# Designing a minibinder against a Micromonospora phosphotransferase

Target phosphotransferase, possibly a single domain: MADGVPDLRGHRLAEWIRARLTGHDVSVAAGLLDGLDRRLRRLRDCGLPDTLVHGDLHPGNVRGDGTRPVVIDWADAFAGHPAFDILRLTETLDPATAGRLVDAWADRWRADAPGSDPHRAVDLLRPVAPLRLAAVYAMFLAGIEPSEHPYHAHDVPAALAQAAAEAS

Starting minibinder, 75 residues: MSSARLRLKAWYEGDELKVSAELEFDSDPDDDLEFLVELLHFIHISVLRFFREFFSSGLPEDEVFEEEFTFTSES

A model of the two together, with the target as the first chain:
């Protein structure tokens, strides 16, 4: 494994995102990007510790066939805020179910980090998750042959639009 | 009843810290979304404990620090 886990804790996340989006049209998400450092400081103030984030933990990745243990892939892992994983886990669920799971997740964190505000952390991070994804797609584009760019050209704009939608 | 096992490893290659994680758990045919939330929290707390222990261990540089964490869901 070439195998340094990206460090996306705190202000490093904002720096990493902006660096990857250099040269891309970010106008749809300009407000979110302009306020990103302040948002991440408010996120830190919610009192949850940074951890190893799986980055792709969702129901489709964790179902087994009942005959052997489920083994999951850590290829997307990074050091960062734990709310990234509850957002990913609930991304495709109906709002009522997602809300119940966020509530359960928040209750467990309040028990382990008294005085924390996990619900606010989720709300603050919600538009940042697709913004990070836009940066991931931008990094992917920079690493592939130009002849492959048309097949992926929509990924960055789509993720930025999603981030802007979640911020509004 | 559900259970999970997380094995974490950390080591240095030169000055670069490397981390490996393996998660295994018994898949319940009636997958419980509450179990998935418990699994997620178990992972994150275990990682925090692991790194607290790793950095306080004083381990020799070429040695792999390894720990296994287990979780059993109780009703």
């Amino acid at each position: 494994m070439a195998d340094g886990v990206p460090d996306l804790r705190g202000h490093r996340l904002a720096e990493w995102i902006r660096a990857r989006l250099t040269g891309h049209d970010v106008s749809v998400a300009a407000g979110l990007l302009d306020g990103l450092d302040r948002r991440l400081r408010r996120l830190r103030d919610c009192g949850l510790p940074d951890t190893l984030v799986h980055g792709d933990l969702h129901p489709g990745n964790v179902r087994g066939d009942g005959t052997r243990p489920v083994v999951i892939d850590w290829a997307d892992a990074f050091a960062g805020h734990p709310a990234f994983d509850i957002l990913r886990l609930t991304e495709t669920l109906d709002p009522a179910t997602a809300g119940r799971l966020v509530d359960a997740w928040a209750d467990r964190w309040r028990a382990d980090a008294p005085g924390s505000d996990p619900h606010r952390a989720v709300d603050l991070l919600r538009p940042v998750a697709p913004l990070r994804l836009a940066a991931v797609y931008a990094m992917f584009l920079a690493g592939i042959e130009p002849s492959e760019h048309p097949y992926h050209a929509h990924d960055v704009p789509a993720a930025l639009a999603q981030a802007a939608a979640e911020a509004s | 009843m559900s259970s999970a096992r997380l094995r974490l490893k950390a080591w240095y290659e030169g000055d670069e810290l490397k981390v490996s994680a393996e998660l295994e758990f018994d898949s319940d045919p009636d997958d419980d979304l509450e179990f998935l939330v418990e699994l997620l929290h178990f992972i994150h707390i275990s990682v925090l404990r692991f790194f607290r222990e790793f950095f306080s261990s004083g381990l020799p540089e070429d040695e792999v620090f390894e720990e296994e964490f287990t979780f059993t869901s109780e009703s």

The binder presents a helix and its second strand to the target. The helix lies against a largely nonpolar surface that includes target Leu57, Ile86, Leu89, Leu101 and Trp109, while the strand runs alongside target Val70, Ile72 and Trp74.

All structures and binding effects here are computed, and none has been tested by experiment. Each design is compared with the parent sequence, the best one up to that point.

## 1. Glu67Met

Binder Glu67, on the third strand, has no lasting contact with the target. What happens to binding in the Glu67Met variant?

It likely stays put, and the parent is kept. Methionine makes no steady contact either, so the extra nonpolar surface apparently goes unused.

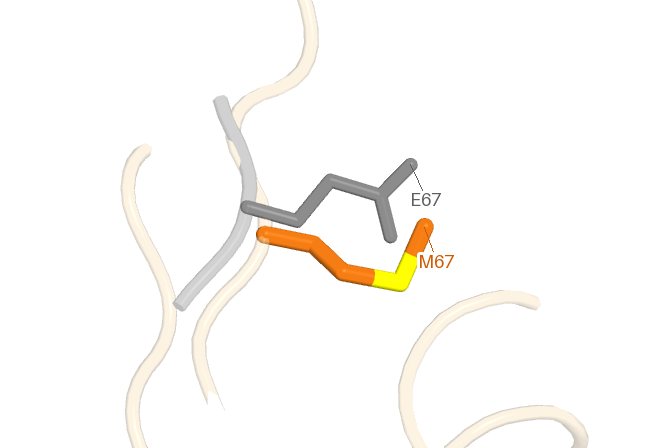
Glu67Met, with the old side chain gray and the new one orange; target residues are blue in close-ups, but none is near enough to appear here. Throughout, dashed lines are the polar contacts of just the one model drawn; a bond that most other predictions lack is treated as absent in the text.

## 2. Asp31Ile

Binder Asp31 sits in a loop, without a regular target partner. In which direction does Asp31Ile push binding?

Neither way, by prediction, so the parent stands. Isoleucine reaches target Val62, but this nonpolar contact seems to add little.

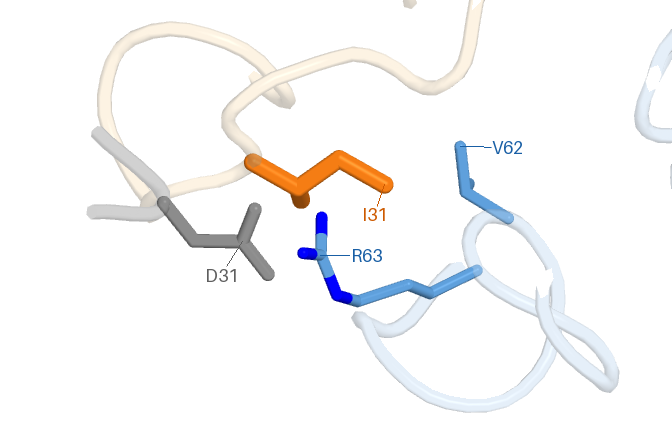
Asp31Ile with target Val62 and Arg63.

## 3. Asp31Glu

Imagine lengthening that same unengaged loop residue with Asp31Glu. How would affinity compare?

Predicted affinity is comparable, and the parent stays. Glutamate also finds no steady partner. A salt bridge appears elsewhere, between binder Glu34 and target Arg100, without evident benefit.

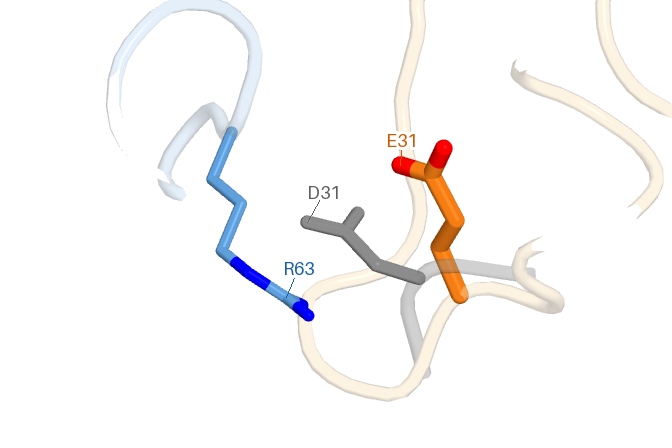
Asp31Glu with target Arg63.

## 4. Asp31Tyr

Asp31Tyr puts an aromatic ring in place of the unpartnered aspartate. What happens to binding?

It likely holds steady, leaving the parent in place. Tyrosine rests against target Val62 and Arg63 and hydrogen-bonds to the Gly64 backbone, while a little packing is lost elsewhere. This loop position appears indifferent to quite varied chemistry.

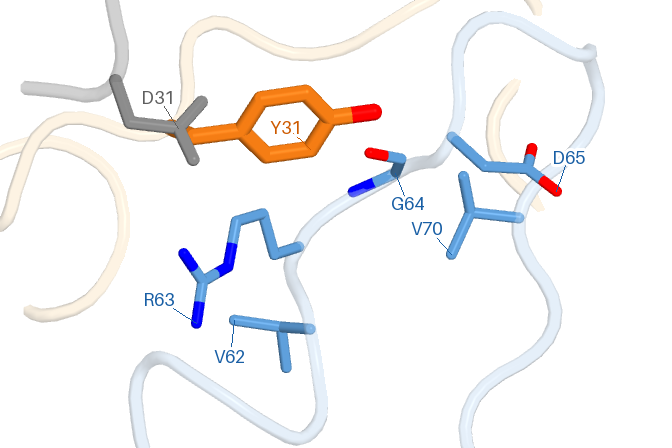
Asp31Tyr with target Val62, Arg63, Gly64, Asp65 and Val70.

## 5. His44Val

On the binder helix, His44 contacts target Thr51, Pro82, Asp85 and Trp109. It hydrogen-bonds to Asp85 and, through its backbone, to Thr51. In which direction does His44Val push binding?

Downward, by prediction, and the mutation is dropped. The complex cannot be modeled reliably, so its contacts are unknown. Histidine probably anchors the helix by combining ring packing with a polar bond that valine's side chain cannot make.

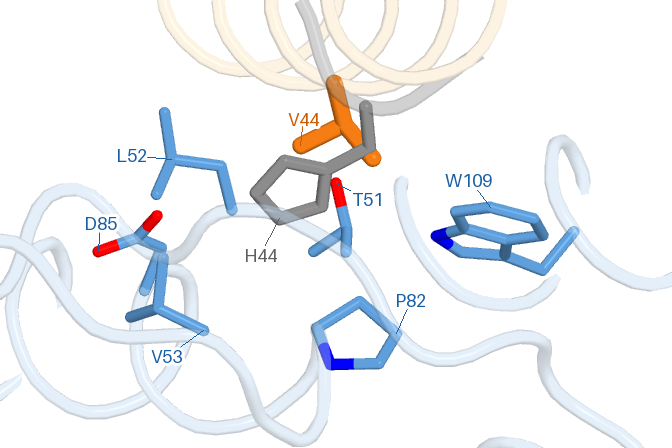
His44Val with target Thr51, Pro82, Asp85 and Trp109.

## 6. Leu23Val

Binder Leu23, on the second strand, leans on target Ile72. Imagine a version differing only by Leu23Val. How would its affinity compare?

It is expected to be roughly unchanged, so the parent remains. Valine keeps the Ile72 contact, suggesting that a smaller hydrophobic side chain suffices.

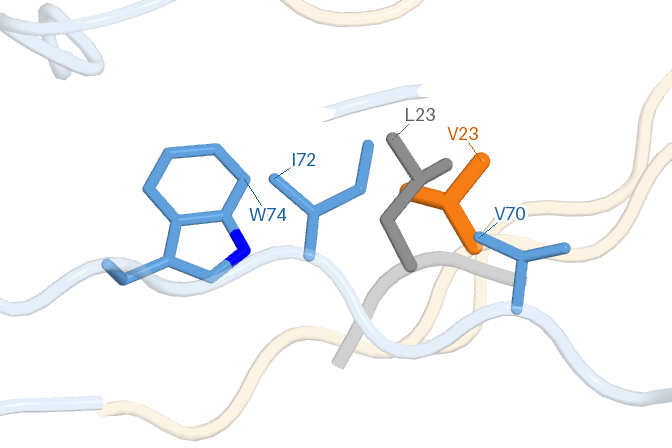
Leu23Val with target Val70, Ile72 and Trp74.

## 7. Leu48Val

Leu48, on the binder helix, touches target Pro49, Thr51 and Trp109. What happens to binding in the Leu48Val variant?

It likely goes up, and this design becomes the parent sequence. Of those partners, valine keeps only Pro49. Meanwhile, binder Val47 picks up target Thr51, and binder Glu34 pairs with target Arg100. That salt bridge also accompanied Asp31Glu without a gain, so a better explanation may be that less bulk lets the helix settle more comfortably.

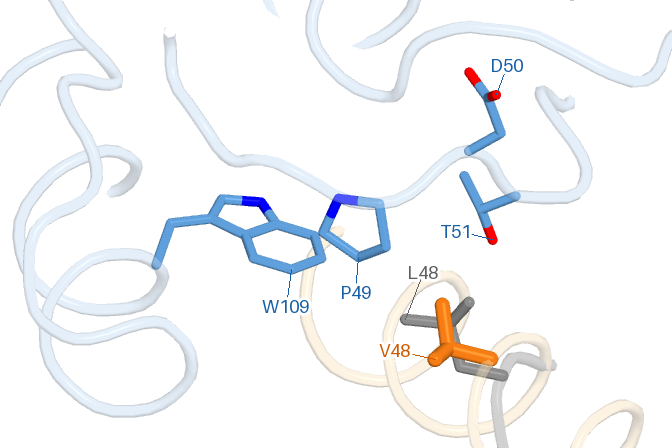
Leu48Val with target Pro49, Asp50, Thr51 and Trp109.

## 8. Glu22Gln

Glu22, on the binder's second strand, rests against target Met1. In which direction does Glu22Gln push binding?

Predicted binding stays put, as does the parent. Glutamine only grazes target Met1 and Trp74, and the negative charge seems dispensable.

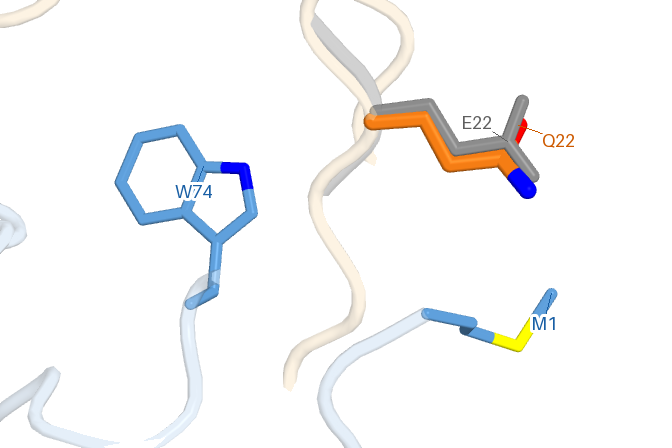
Glu22Gln with target Met1 and Trp74.

## 9. Phe25Glu

Binder Phe25 lies against target Val62, Val70 and Ile72, and its backbone pairs with that of Val70. Imagine the parent with Phe25Glu. How would affinity compare?

Predicted affinity is lower, and the mutation is discarded. Glutamate merely brushes target Arg68, Pro69 and Val70. The backbone pairing is lost, as is that between binder Leu23 and target Ile72. A charge probably suits this nonpolar patch poorly, loosening the strand.

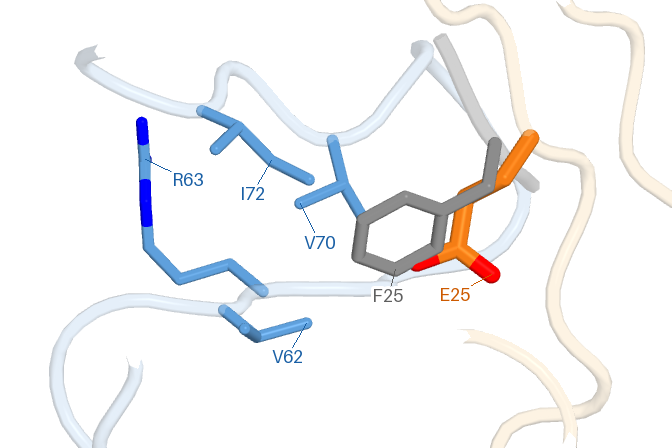
Phe25Glu with target Val62, Arg63, Val70 and Ile72.

## 10. Glu38Met

Glu38, on the binder helix, lies along target Arg108 and forms a salt bridge with it. What happens to binding with Glu38Met?

It likely stays level, and the parent is retained. Methionine still touches Arg108, while binder Pro29 and Ile43 gain contacts with target Val62 and Trp74, respectively. Either the salt bridge contributes little or the packing compensates.

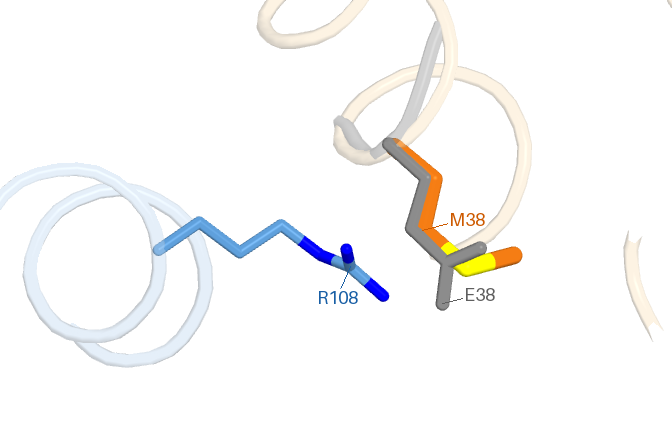
Glu38Met with target Arg108.

## 11. Phe25Gly

Phe25Gly removes the binder ring that covers target Val62, Val70 and Ile72. In which direction does it push binding?

Downward in the prediction, so Phe25 stays. Glycine only skims target Arg68, and the backbone bonds to target Val70 and Ile72 both vanish. Since no charge is introduced, lost hydrophobic contact and a more flexible strand are plausible causes.

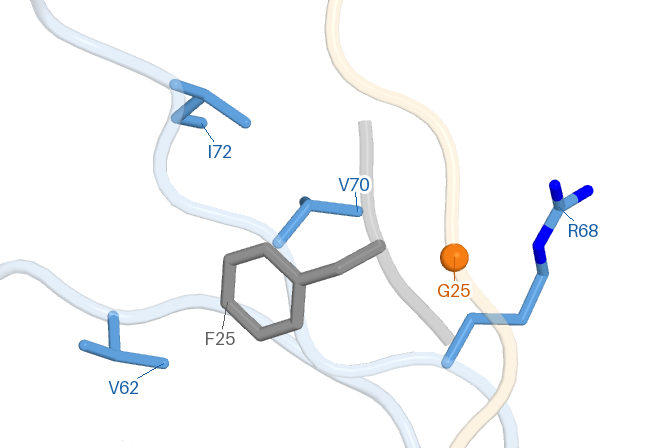
Phe25Gly with target Val62, Arg68, Val70 and Ile72.

## 12. Leu23Gln

In the current parent, binder Leu23 both touches target Ile72 and pairs with it backbone to backbone. Imagine a Leu23Gln version. How would its affinity compare?

It is predicted to be lower, and leucine is kept. Glutamine still touches Ile72 and hydrogen-bonds to its backbone and to target Trp74. However, the regular strand pairing disappears, along with binder Ala21's contact with Trp74. The new polar bonds seem a poor exchange.

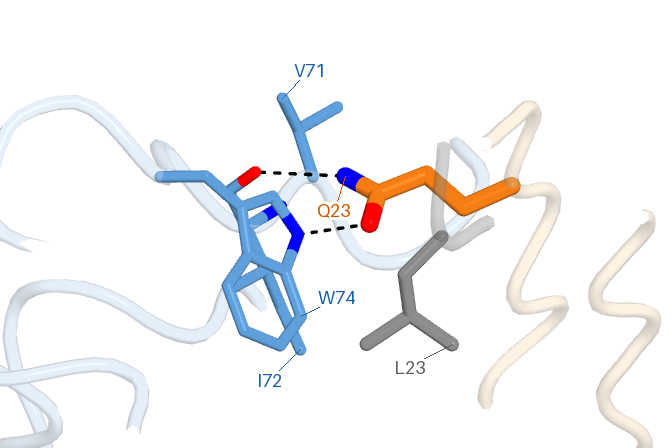
Leu23Gln with target Val71, Ile72 and Trp74.

## 13. Leu23Asp

Leu23Asp places a short acidic side chain at the same binder position, beside target Ile72. What happens to binding?

It likely goes down, and the parent stands. Like glutamine, aspartate bonds to target Trp74 and the Ile72 backbone but loses the strand pairing. Taken with the tolerated valine, this suggests that nonpolar character matters more here than exact size.

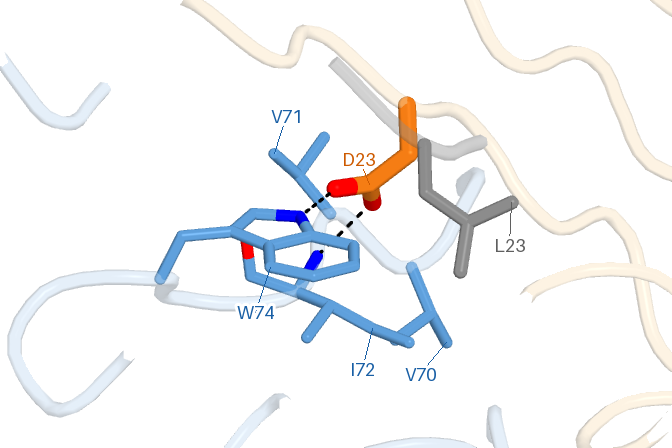
Leu23Asp with target Val70, Val71, Ile72 and Trp74.

## 14. Lys18Arg

Lys18, on the binder's second strand, contacts target Asp3. In which direction does Lys18Arg push binding?

Nowhere, by prediction, and the parent is unchanged. Arginine preserves the charge but only glances off target Asp3 and Gly4, suggesting that little depends on which basic residue sits here.

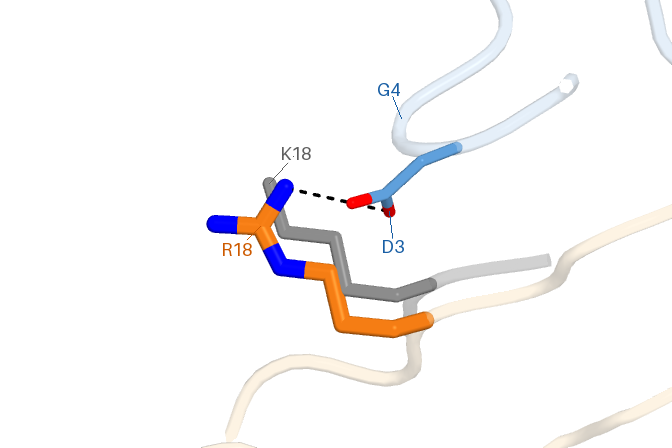
Lys18Arg with target Asp3 and Gly4.

## 15. Phe25Val

Binder Phe25 still pairs with target Val70 and covers it, Val62 and Ile72. Imagine the parent with Phe25Val. How would affinity compare?

Predicted affinity is higher, and the parent sequence now carries Leu48Val/Phe25Val. Valine retains the Val70 backbone bond and the Ile72 packing. Binder Asp26 gains contact with target Pro69, binder Ser27 bonds to the target Val62 backbone, and binder Leu39 reaches target Leu57. Unlike glutamate or glycine, valine is both hydrophobic and well suited to strands, and its compactness may let neighbors approach.

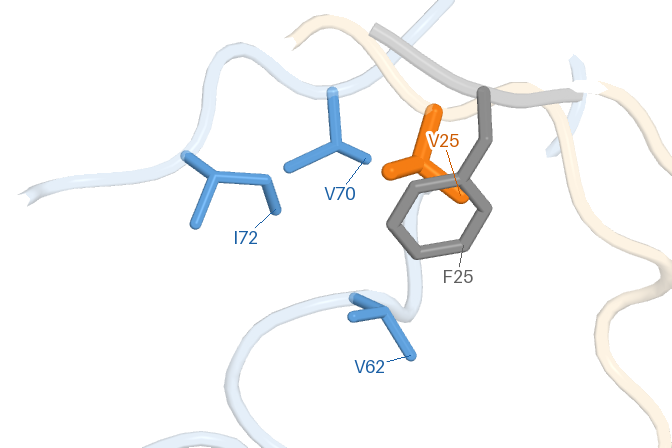
Phe25Val with target Val62, Val70 and Ile72.

## 16. Val47Gly

Val47, on the binder helix, sits against target Thr51 and Leu52. What happens to binding in the Val47Gly variant?

It likely goes up, and the mutation joins the parent sequence. Glycine makes only faint contact with those residues, and Ser27's bond to target Val62 is lost. Farther away, binder Leu6, Lys18 and Val19 gain contacts with target Trp74, Gly4 and Val5, respectively. Glycine usually destabilizes helices, but removing bulk here may let the whole binder seat better.

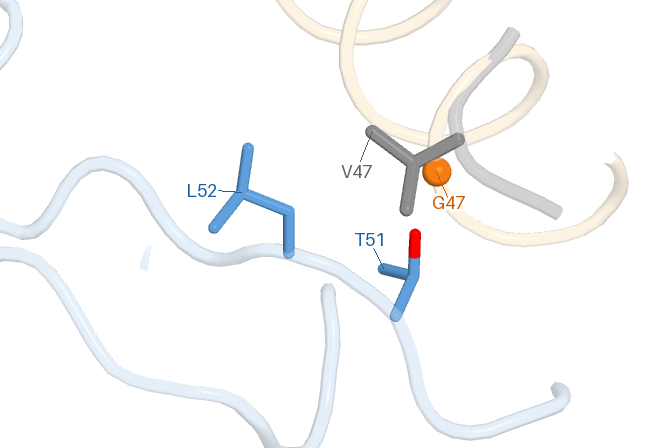
Val47Gly with target Thr51 and Leu52.

## 17. Phe55Trp

Phe55, farther along the binder helix, lies against target Arg9. In which direction does Phe55Trp push binding?

Downward, by prediction, so phenylalanine stays. Tryptophan keeps the Arg9 contact, but binder Leu39 loses target Leu57, and binder Glu24 replaces Asp26 against target Pro69. The larger ring may shift the binder, though the contacts offer no clear explanation.

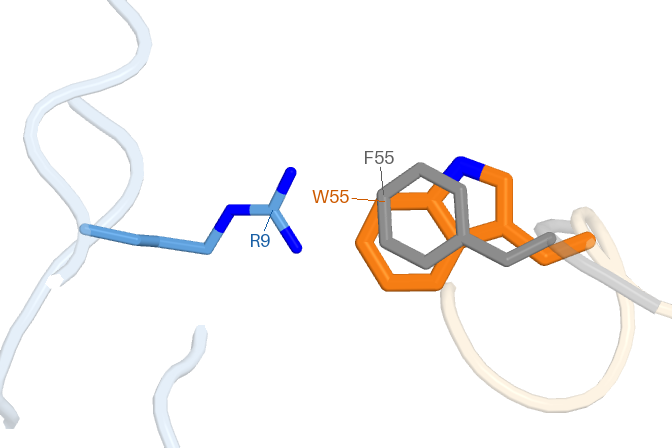
Phe55Trp with target Arg9.

## What this target wants

The best design is Phe25Val/Val47Gly/Leu48Val. Its predicted binding is far better than the starting binder's, and its interface is modeled with confidence.

Final sequence: MSSARLRLKAWYEGDELKVSAELEVDSDPDDDLEFLVELLHFIHISGVRFFREFFSSGLPEDEVFEEEFTFTSES

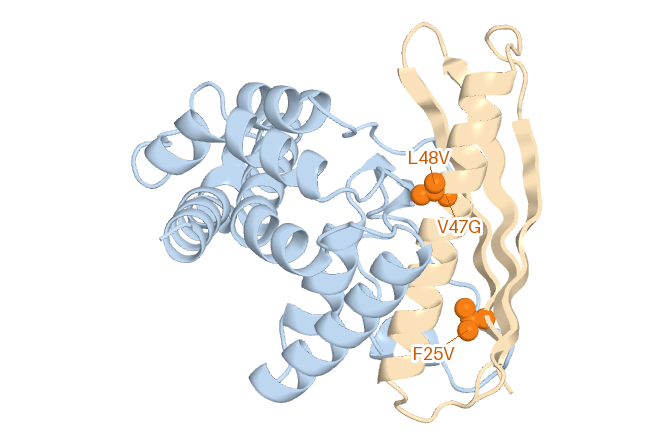
The final complex, with the target pale blue, the binder pale orange and the side chains that differ from the start as orange spheres.

The predictions favor keeping binder His44, which packs among target Thr51, Pro82 and Trp109 and bonds to Asp85. Binder Leu33, Leu36, Val37, Leu40 and Ile45 supply the helix's hydrophobic face, and His41 bonds to target Asp112, although none of these was varied.

Along the strand, binder Val19, Leu23 and Val25 pair with the backbones of target Val5, Ile72 and Val70. The predictions favor leucine or valine at 23 and valine at 25. They also favor less bulk near target Pro49 through Leu52, with glycine at binder position 47 and valine at 48. The mutations tried at binder positions 18, 22, 31, 38 and 67 make little predicted difference.

The changes to avoid, as modeled, are polar side chains at binder position 23, glutamate or glycine at 25, valine at 44 and tryptophan at 55. Overall, the predictions favor compact side chains that preserve the histidine anchor and the strand pairing.